# A Minibinder on the Helical Face of a DUF1801 Protein

A histidine sits among the helices of the DUF1801 domain-containing protein from Pyruvatibacter mobilis, offering both a ring to pack against and nitrogens for hydrogen bonds. Here it faces a 66-residue minibinder.

Target sequence: MAGKVRQQGKATAGNGAACQRAIDVICGLIREEAALLPETGGLEETRKWGQLAFLPRNKCVGTTLRVAVASETPPRVGLYVHCQTSLIATCRDLFGGRLTYEGTRAVVFDAGKPLPVDELRHISRMALTYHIAKKRLSAKSQ

Starting binder sequence: NKSKEILEYLYKNLKSEPSAGYLAYQAIKMVDRRPEYKELKKKVIRVYMEIFPSAKSLERILKKLD

Modelled complex:
């Protein structure tokens, strides 16, 4: 009697599980990008109001990323940035209608669909180097 | 001529500069539409797209610079 493990078992765990899987993927991508960026001094991971936040330890290098459930029905997860940055405006220019945005603070993803890994890495790198990138532009010829 | 200096810096350093994503995109957006910068801007955009596959929208900009 061969038992067949049903994949629907995880799907019936509901939209909360889908959101958590999406959060885990996004957080993994953020950690991978930070590992390629020694200027950050590594990441500080903290929770603020129940949201997971990633901040470069060298605070003059980049800006904070936050990852949280945006809704469970439908299952959506948000990648949040400081609203005073130009990061979301840059994302709108780069990615257009391929992604969904909230104001100047967030990109929102459907947790029930494959995540756009290339865009997530790109956004993470931009956020994690936000301040040092601007400093390097202003640093002219020495 | 700050636009030219920024583009030359990016063209030389973009592949080796980990902070390049935001920096390069902002510089591409800042560059004047003047004809003398078109070829350098196209070179920078091509390198940027090699590094960031997600920047497909820049292909449209690249075509319009011709």
């Amino acid at each position: 009697m061969a038992g067949k493990v049903r994949q629907q078992g995880k799907a019936t765990a509901g939209n909360g599980a889908a959101c958590q899987r999406a959060i885990d993927v996004i957080c993994g991508l953020i950690r991978e990008e930070a590992a390629l960026l020694p200027e950050t001094g590594g990441l500080e991971e903290t929770r603020k109001w129940g949201q997971l936040a990633f901040l470069p330890r060298n605070k003059c290098v980049g800006t904070t990323l936050r990852v949280a459930v945006a809704s469970e029905t439908p299952p959506r997860v948000g990648l949040y940035v400081h609203c005073q940055t130009s990061l979301i405006a840059t994302c709108r220019d780069l990615f257009g209608g391929r992604l969904t945005y909230e104001g100047t603070r967030a990109v929102v993803f459907d947790a029930g669909k494959p995540l756009p890994v290339d865009e997530l890495r790109h956004i993470s790198r931009m956020a994690l180097t936000y301040h040092i990138a601007k400093k390097r532009l202003s640093a002219k010829s020495q | 001529n700050k636009s030219k200096e920024i583009l030359e810096y990016l063209y030389k350093n973009l592949k080796s500069e980990p902070s390049a994503g935001y920096l390069a995109y902002q510089a591409i957006k800042m560059v004047d539409r003047r004809p003398e910068y078109k070829e350098l801007k196209k070179k920078v955009i091509r390198v940027y797209m090699e590094i960031f596959p997600s920047a497909k929208s820049l292909e449209r900009i690249l075509k319009k610079l011709d």

That histidine, target His122, meets binder Tyr48, Phe52 and Ser54, while the binder's second helix reaches from target Arg136 to Asp93. Every structure and outcome here comes from computational prediction, with nothing measured in a laboratory. The starting design is the running best until a trial betters it, and only then are replacements carried forward.

## Trial 1: Ile6Phe, Leu23Met, Tyr25His, Phe52Trp

The predicted effect of these replacements on binding, judged against the running best, is neutral. Binder His25 keeps the tyrosine's packing and hydrogen-bonds to target Asp93. Phe6 and Trp52 extend to target Lys140 and Arg121 respectively, while Met23 trades target Leu137 for Arg136. Binder Gln26 loses its hydrogen bond to target Thr90, so gains and losses may cancel.

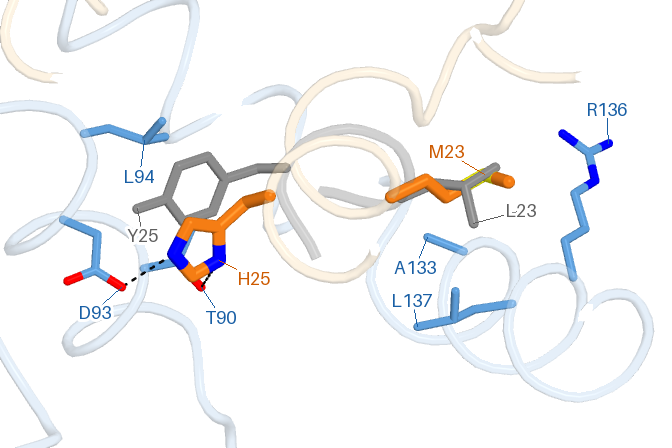
Tyr25His and Leu23Met, with old side chains gray, new ones orange, and target residues, including Asp93 and Arg136, blue. These views use one predicted model apiece and draw its polar contacts as dashes; the discussion ignores those that don't recur across predictions.

## Trial 2: Phe52Asn

If Phe52Asn is introduced, binding is predicted to weaken. The phenyl ring lies against target His122 and Arg125, and the variant cannot be placed reliably. A small amide probably cannot replace that broad surface.

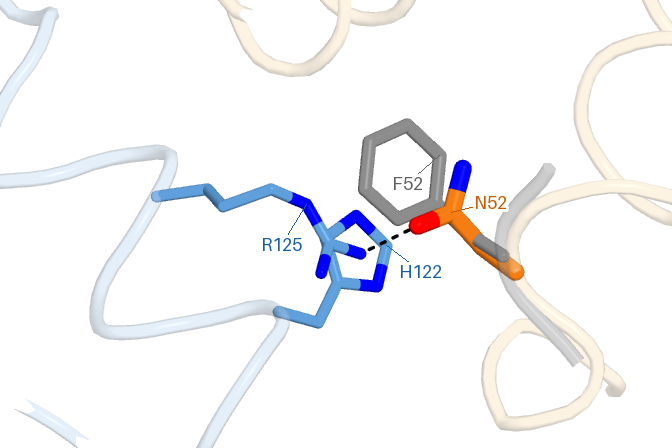
Phe52Asn beside target His122 and Arg125.

## Trial 3: Lys41Phe, Ala55Phe

The predicted affinity conferred by this pair trails far behind that of the running best. Binder Lys41 has no lasting contact, and Ala55 only grazes target Leu94 and His122. The variant's position is uncertain; Phe55 may crowd the interface, but neither replacement is tested alone.

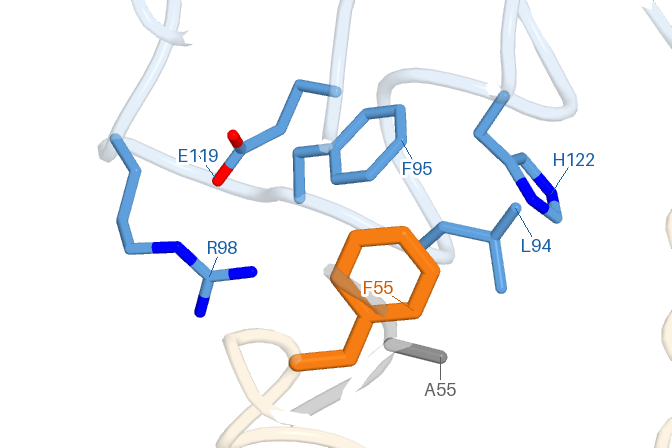
Ala55Phe near target Leu94, Phe95 and His122.

## Trial 4: Ser54Asp, Ala55Ser

The expected effect of these replacements on affinity is strongly detrimental. Binder Ser54 hydrogen-bonds to target His122 and nestles against Phe95, Asp118 and Glu119. No dependable complex emerges, perhaps because those acids repel an aspartate, although Ala55Ser may contribute.

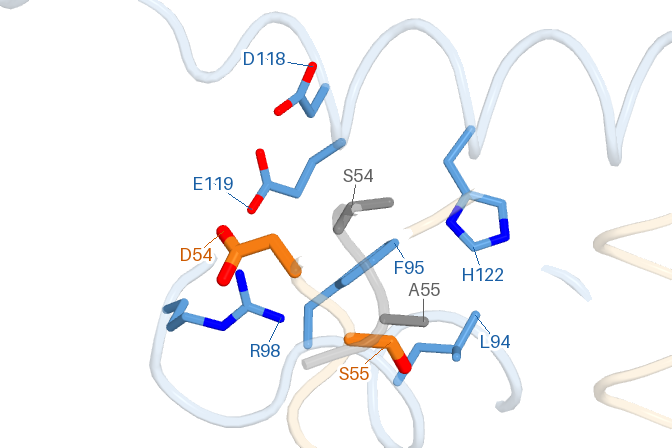
Ser54Asp and Ala55Ser, overlaid on the earlier pose, near target Asp118, Glu119 and His122.

## Trial 5: Glu17Gly, Tyr25Arg, Gln26His, Phe52Trp

The computed effect of this set on binding is a large reduction. It removes the carboxylate paired with target Arg136 and alters the side chains facing target Thr90, Leu94 and His122. With the bound arrangement unresolved, no single cause can be assigned.

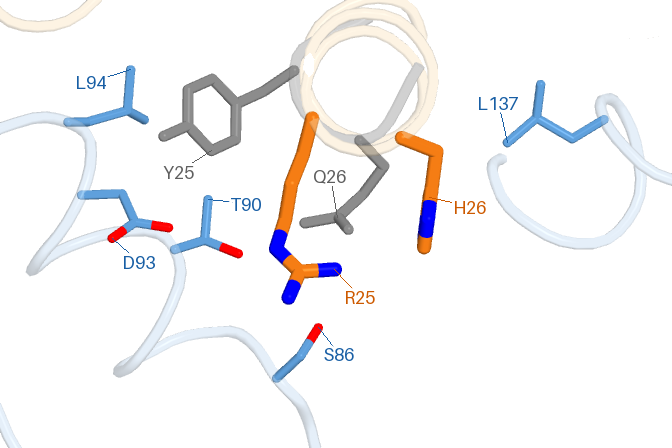
Tyr25Arg and Gln26His, overlaid on the earlier pose, near target Thr90, Asp93 and Leu94.

## Trial 6: Glu17Tyr, Tyr25Phe, Lys41Phe, Ala55Phe

If these replacements enter the binder, binding is expected to weaken greatly. The variant lacks the acid that pairs with target Arg136 and docks unconvincingly. It also repeats the damaging pair from trial 3, so it says little about the hydroxyl of binder Tyr25.

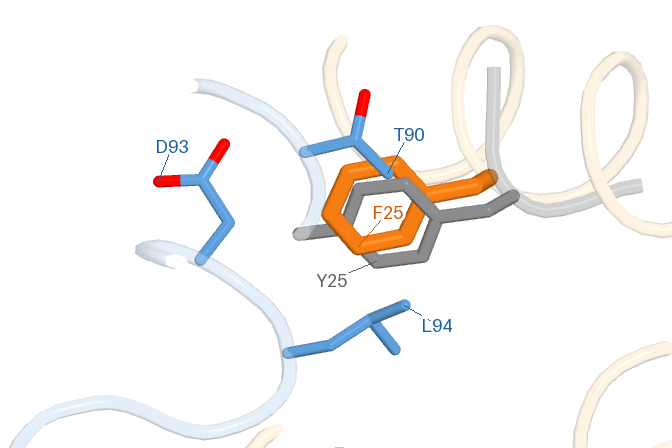
Tyr25Phe, overlaid on the earlier pose, with target Thr90, Asp93 and Leu94.

## Trial 7: Tyr25Lys

The modelled affinity conferred by Tyr25Lys falls far below that of the running best. Tyrosine covers target Thr90, Asp93 and Leu94. Lysine could in principle pair with the aspartate, yet no settled complex appears, suggesting that this patch prefers a ring to a flexible cation.

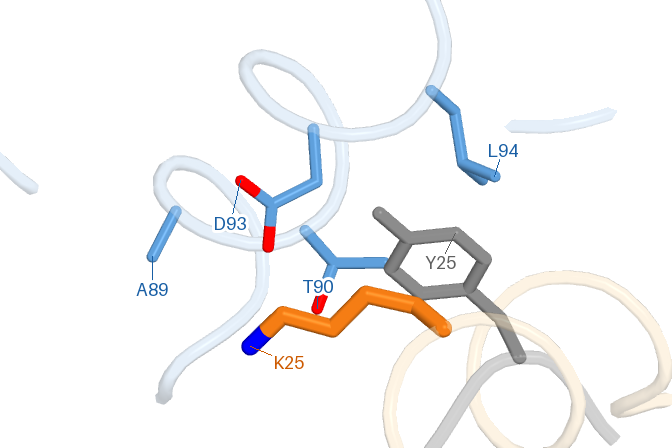
Tyr25Lys facing target Thr90, Asp93 and Leu94.

## Trial 8: Ser19Glu

Essentially no effect on affinity is expected from Ser19Glu. The serine's hydrogen bond to target Arg136 becomes a salt bridge, but the new carboxylate also approaches target Glu39. Repulsion plausibly offsets attraction.

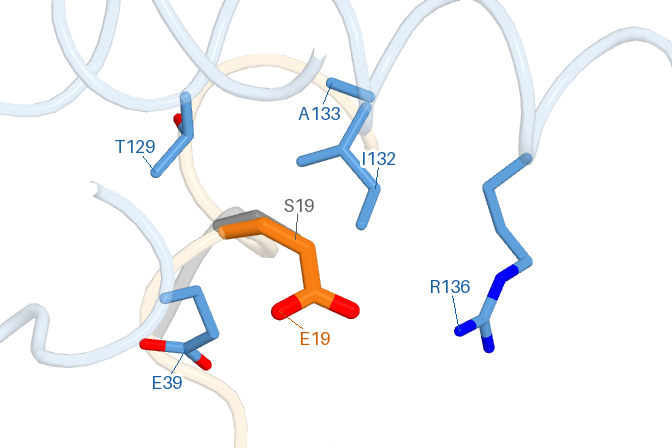
Ser19Glu with target Glu39, Thr129 and Arg136.

## Trial 9: Tyr48Asp, Pro53Arg

The predicted effect of this pair on binding is a steep reduction. Binder Tyr48 both touches and hydrogen-bonds to target His122, while Pro53 brushes target Asp118. The variant has no trustworthy placement, which could reflect the missing ring, a looser loop, or both.

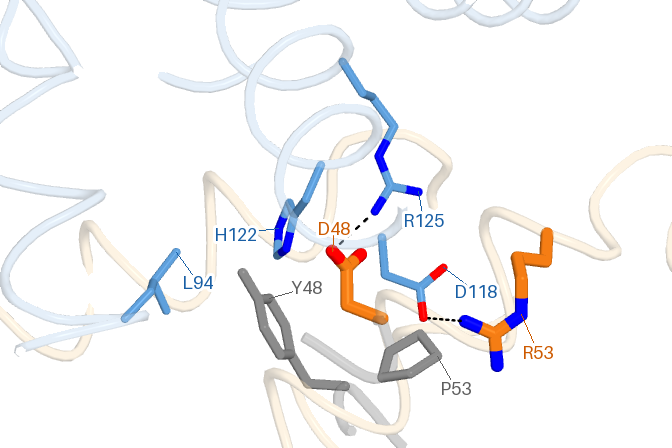
Tyr48Asp and Pro53Arg near target Asp118 and His122.

## Trial 10: Phe52Asp

If Phe52Asp is introduced, modelled binding weakens sharply. Despite nearby target Arg125, no credible complex forms. Aspartate fares worse than asparagine, possibly because it adds the cost of desolvating a charge to the loss of aromatic packing.

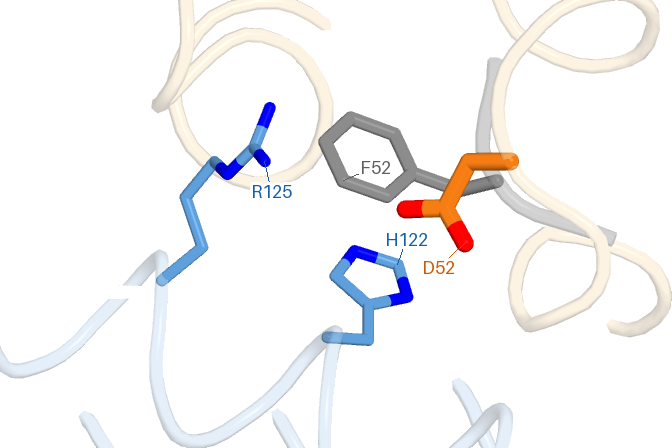
Phe52Asp, overlaid on the earlier pose, beside target His122 and Arg125.

## Trial 11: Tyr22Trp, Lys29Ile, Tyr48His, Ser54Pro

The computed affinity of this variant trails the running best by a wide margin. Binder Tyr22 fits against target Met126, Tyr130 and Ala133, and both Tyr48 and Ser54 hydrogen-bond to target His122. Too much changes to isolate a cause, and the new geometry is uncertain.

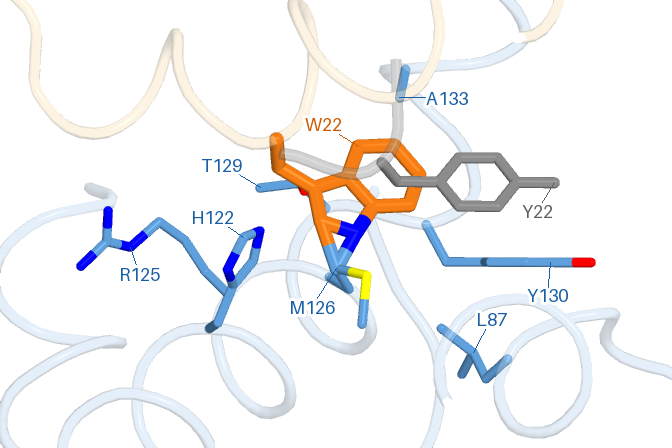
Tyr22Trp among target Met126, Tyr130 and Ala133.

## Trial 12: Glu17Lys, Phe52Ala

The expected effect of these replacements on affinity is detrimental. Lysine reverses the charge facing target Arg136, and alanine deletes the ring against target His122 and Arg125. Either could explain the poorly defined complex.

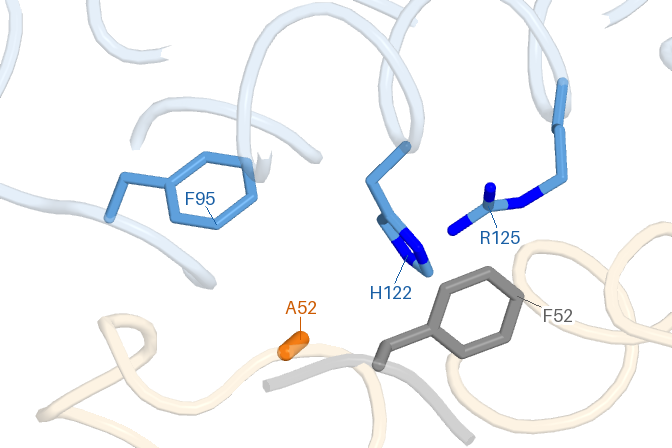
Phe52Ala with target Phe95, His122 and Arg125.

## Trial 13: Glu5Asp, Lys29Met

The predicted effect of this pair on binding is an improvement, giving a new running best. Neither new side chain contacts the target steadily, and the salt bridge from Lys29 to target Asp93 disappears. Binder Leu58 now meets target Leu94, and Ser19 meets target Ile132, but the contacts offer no clear explanation.

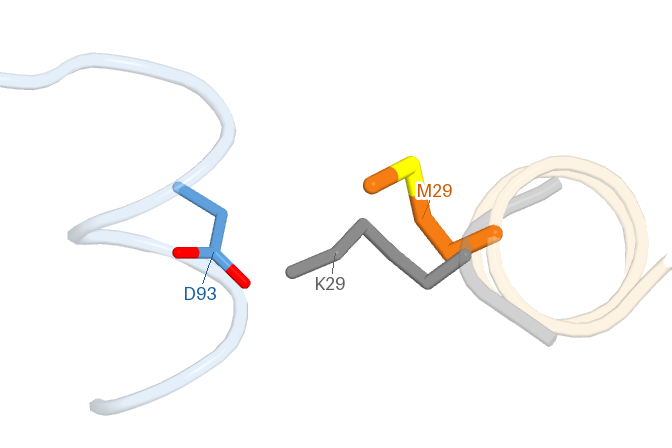
Lys29Met near target Asp93.

## Trial 14: Lys2Asn, Met30Ile

If these replacements are introduced, binding is predicted to weaken. Binder Lys2 rests against target Gln142 and Met30 skims target Leu137; neither successor holds a steady contact. Binder residues 17 to 19 also lose some packing, hinting at a wider shift.

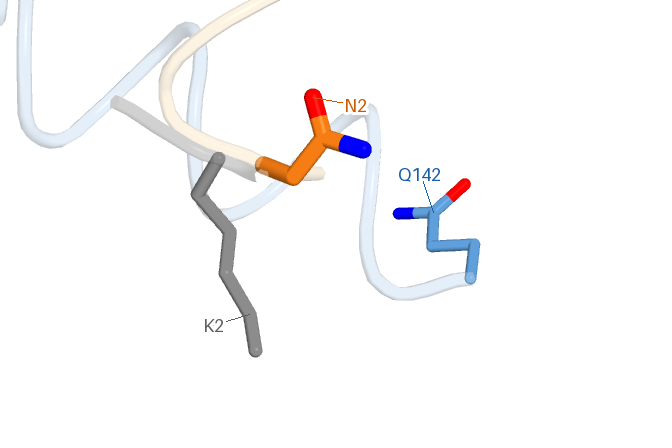
Lys2Asn near target Gln142.

## Trial 15: Gly21His

The predicted affinity conferred by Gly21His far exceeds that of the running best, and the replacement is kept. Glycine scarcely reaches target His122 and Met126, whereas histidine hydrogen-bonds to His122 and lies against target Arg125. It probably fills vacant space, and replacing glycine may also steady the helix.

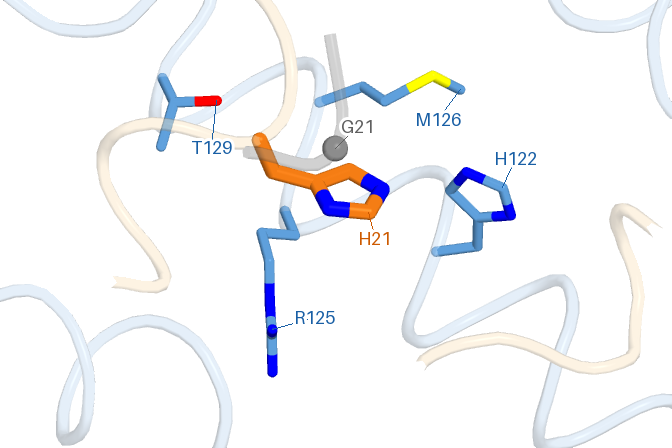
Gly21His with target His122, Arg125 and Met126.

## Trial 16: Ile6Leu, Ala20Leu, Gln26Leu, Lys64Glu

The expected effect of this set on affinity is beneficial, and all four join the running best. None of the outgoing residues has a steady contact at this stage. Binder Leu26 now packs against target Ala133, Lys134 and Leu137, and Leu6 against target Lys140. Leu20 only grazes target Arg136, and binder Glu64 has no steady partner. Added nonpolar contact is a likely reason, though no replacement is isolated.

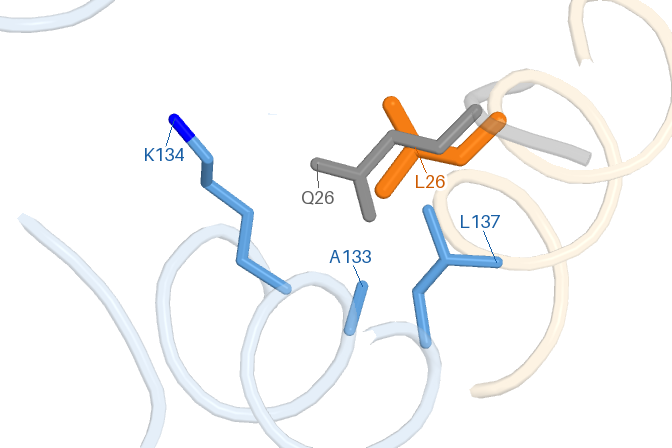
Gln26Leu facing target Ala133, Lys134 and Leu137.

## Trial 17: Glu17Met, Tyr22Lys, Tyr48Leu, Ile51Phe

The modelled effect of these replacements on binding is a large reduction. Lys22 brings charge to a position facing target Met126, Tyr130 and Ala133, while the Leu48 side chain cannot hydrogen-bond to target His122. Both are plausible causes, but no reliable structure distinguishes among the four changes.

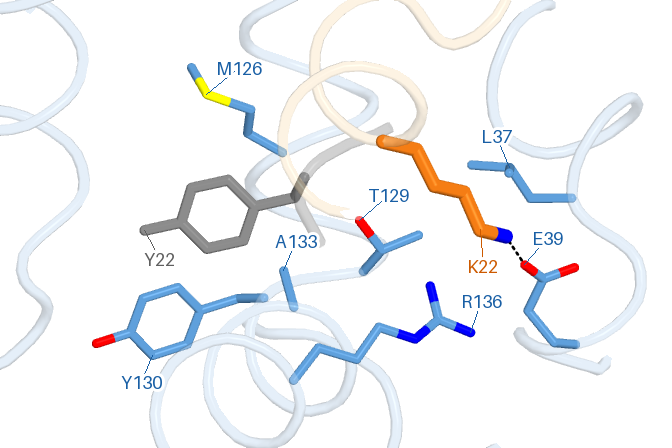
Tyr22Lys near target Met126, Tyr130 and Ala133.

## The resulting design and what the target wants

The overall best comes from trial 16 and is predicted to bind far better than the start. It carries Glu5Asp, Ile6Leu, Ala20Leu, Gly21His, Gln26Leu, Lys29Met and Lys64Glu.

Final binder sequence: NKSKDLLEYLYKNLKSEPSLHYLAYLAIMMVDRRPEYKELKKKVIRVYMEIFPSAKSLERILKELD

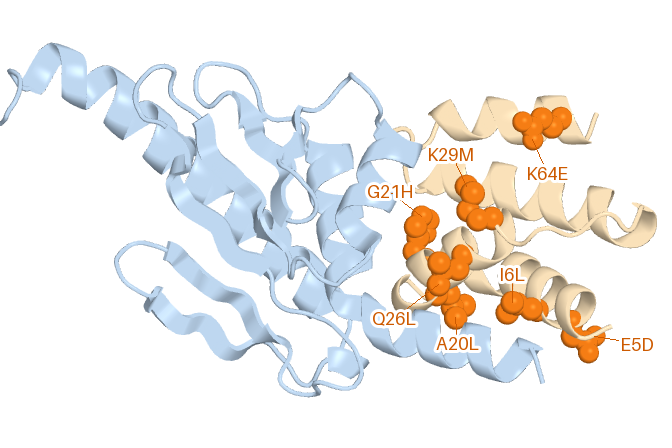
The final complex, with the target pale blue, the binder pale orange, and side chains that differ from the start as orange spheres.

The predictions favor rings around target His122 and Arg125, namely histidine at binder position 21 and an aromatic residue at 52, along with a ring at 25 over target Thr90 and Leu94. Single replacements support each choice. In the final model, binder His21 retains its packing against Arg125 but not its hydrogen bond, so shape may matter more than that bond.

On the less direct evidence of combined replacements, they favor binder Tyr48 and a compact Ser54 as hydrogen-bonding partners for target His122, a small residue at 55, and binder Tyr22 and Leu26 along the target helix from Met126 to Leu137.

They disfavor small polar or acidic residues at binder position 52, lysine at 25 and, tentatively, acid at 54 or bulk at 55. Charge pairing alone appears a poor guide: a salt bridge gained at position 19 leaves predicted binding about the same, while the one at 29 is lost in a design predicted to bind better.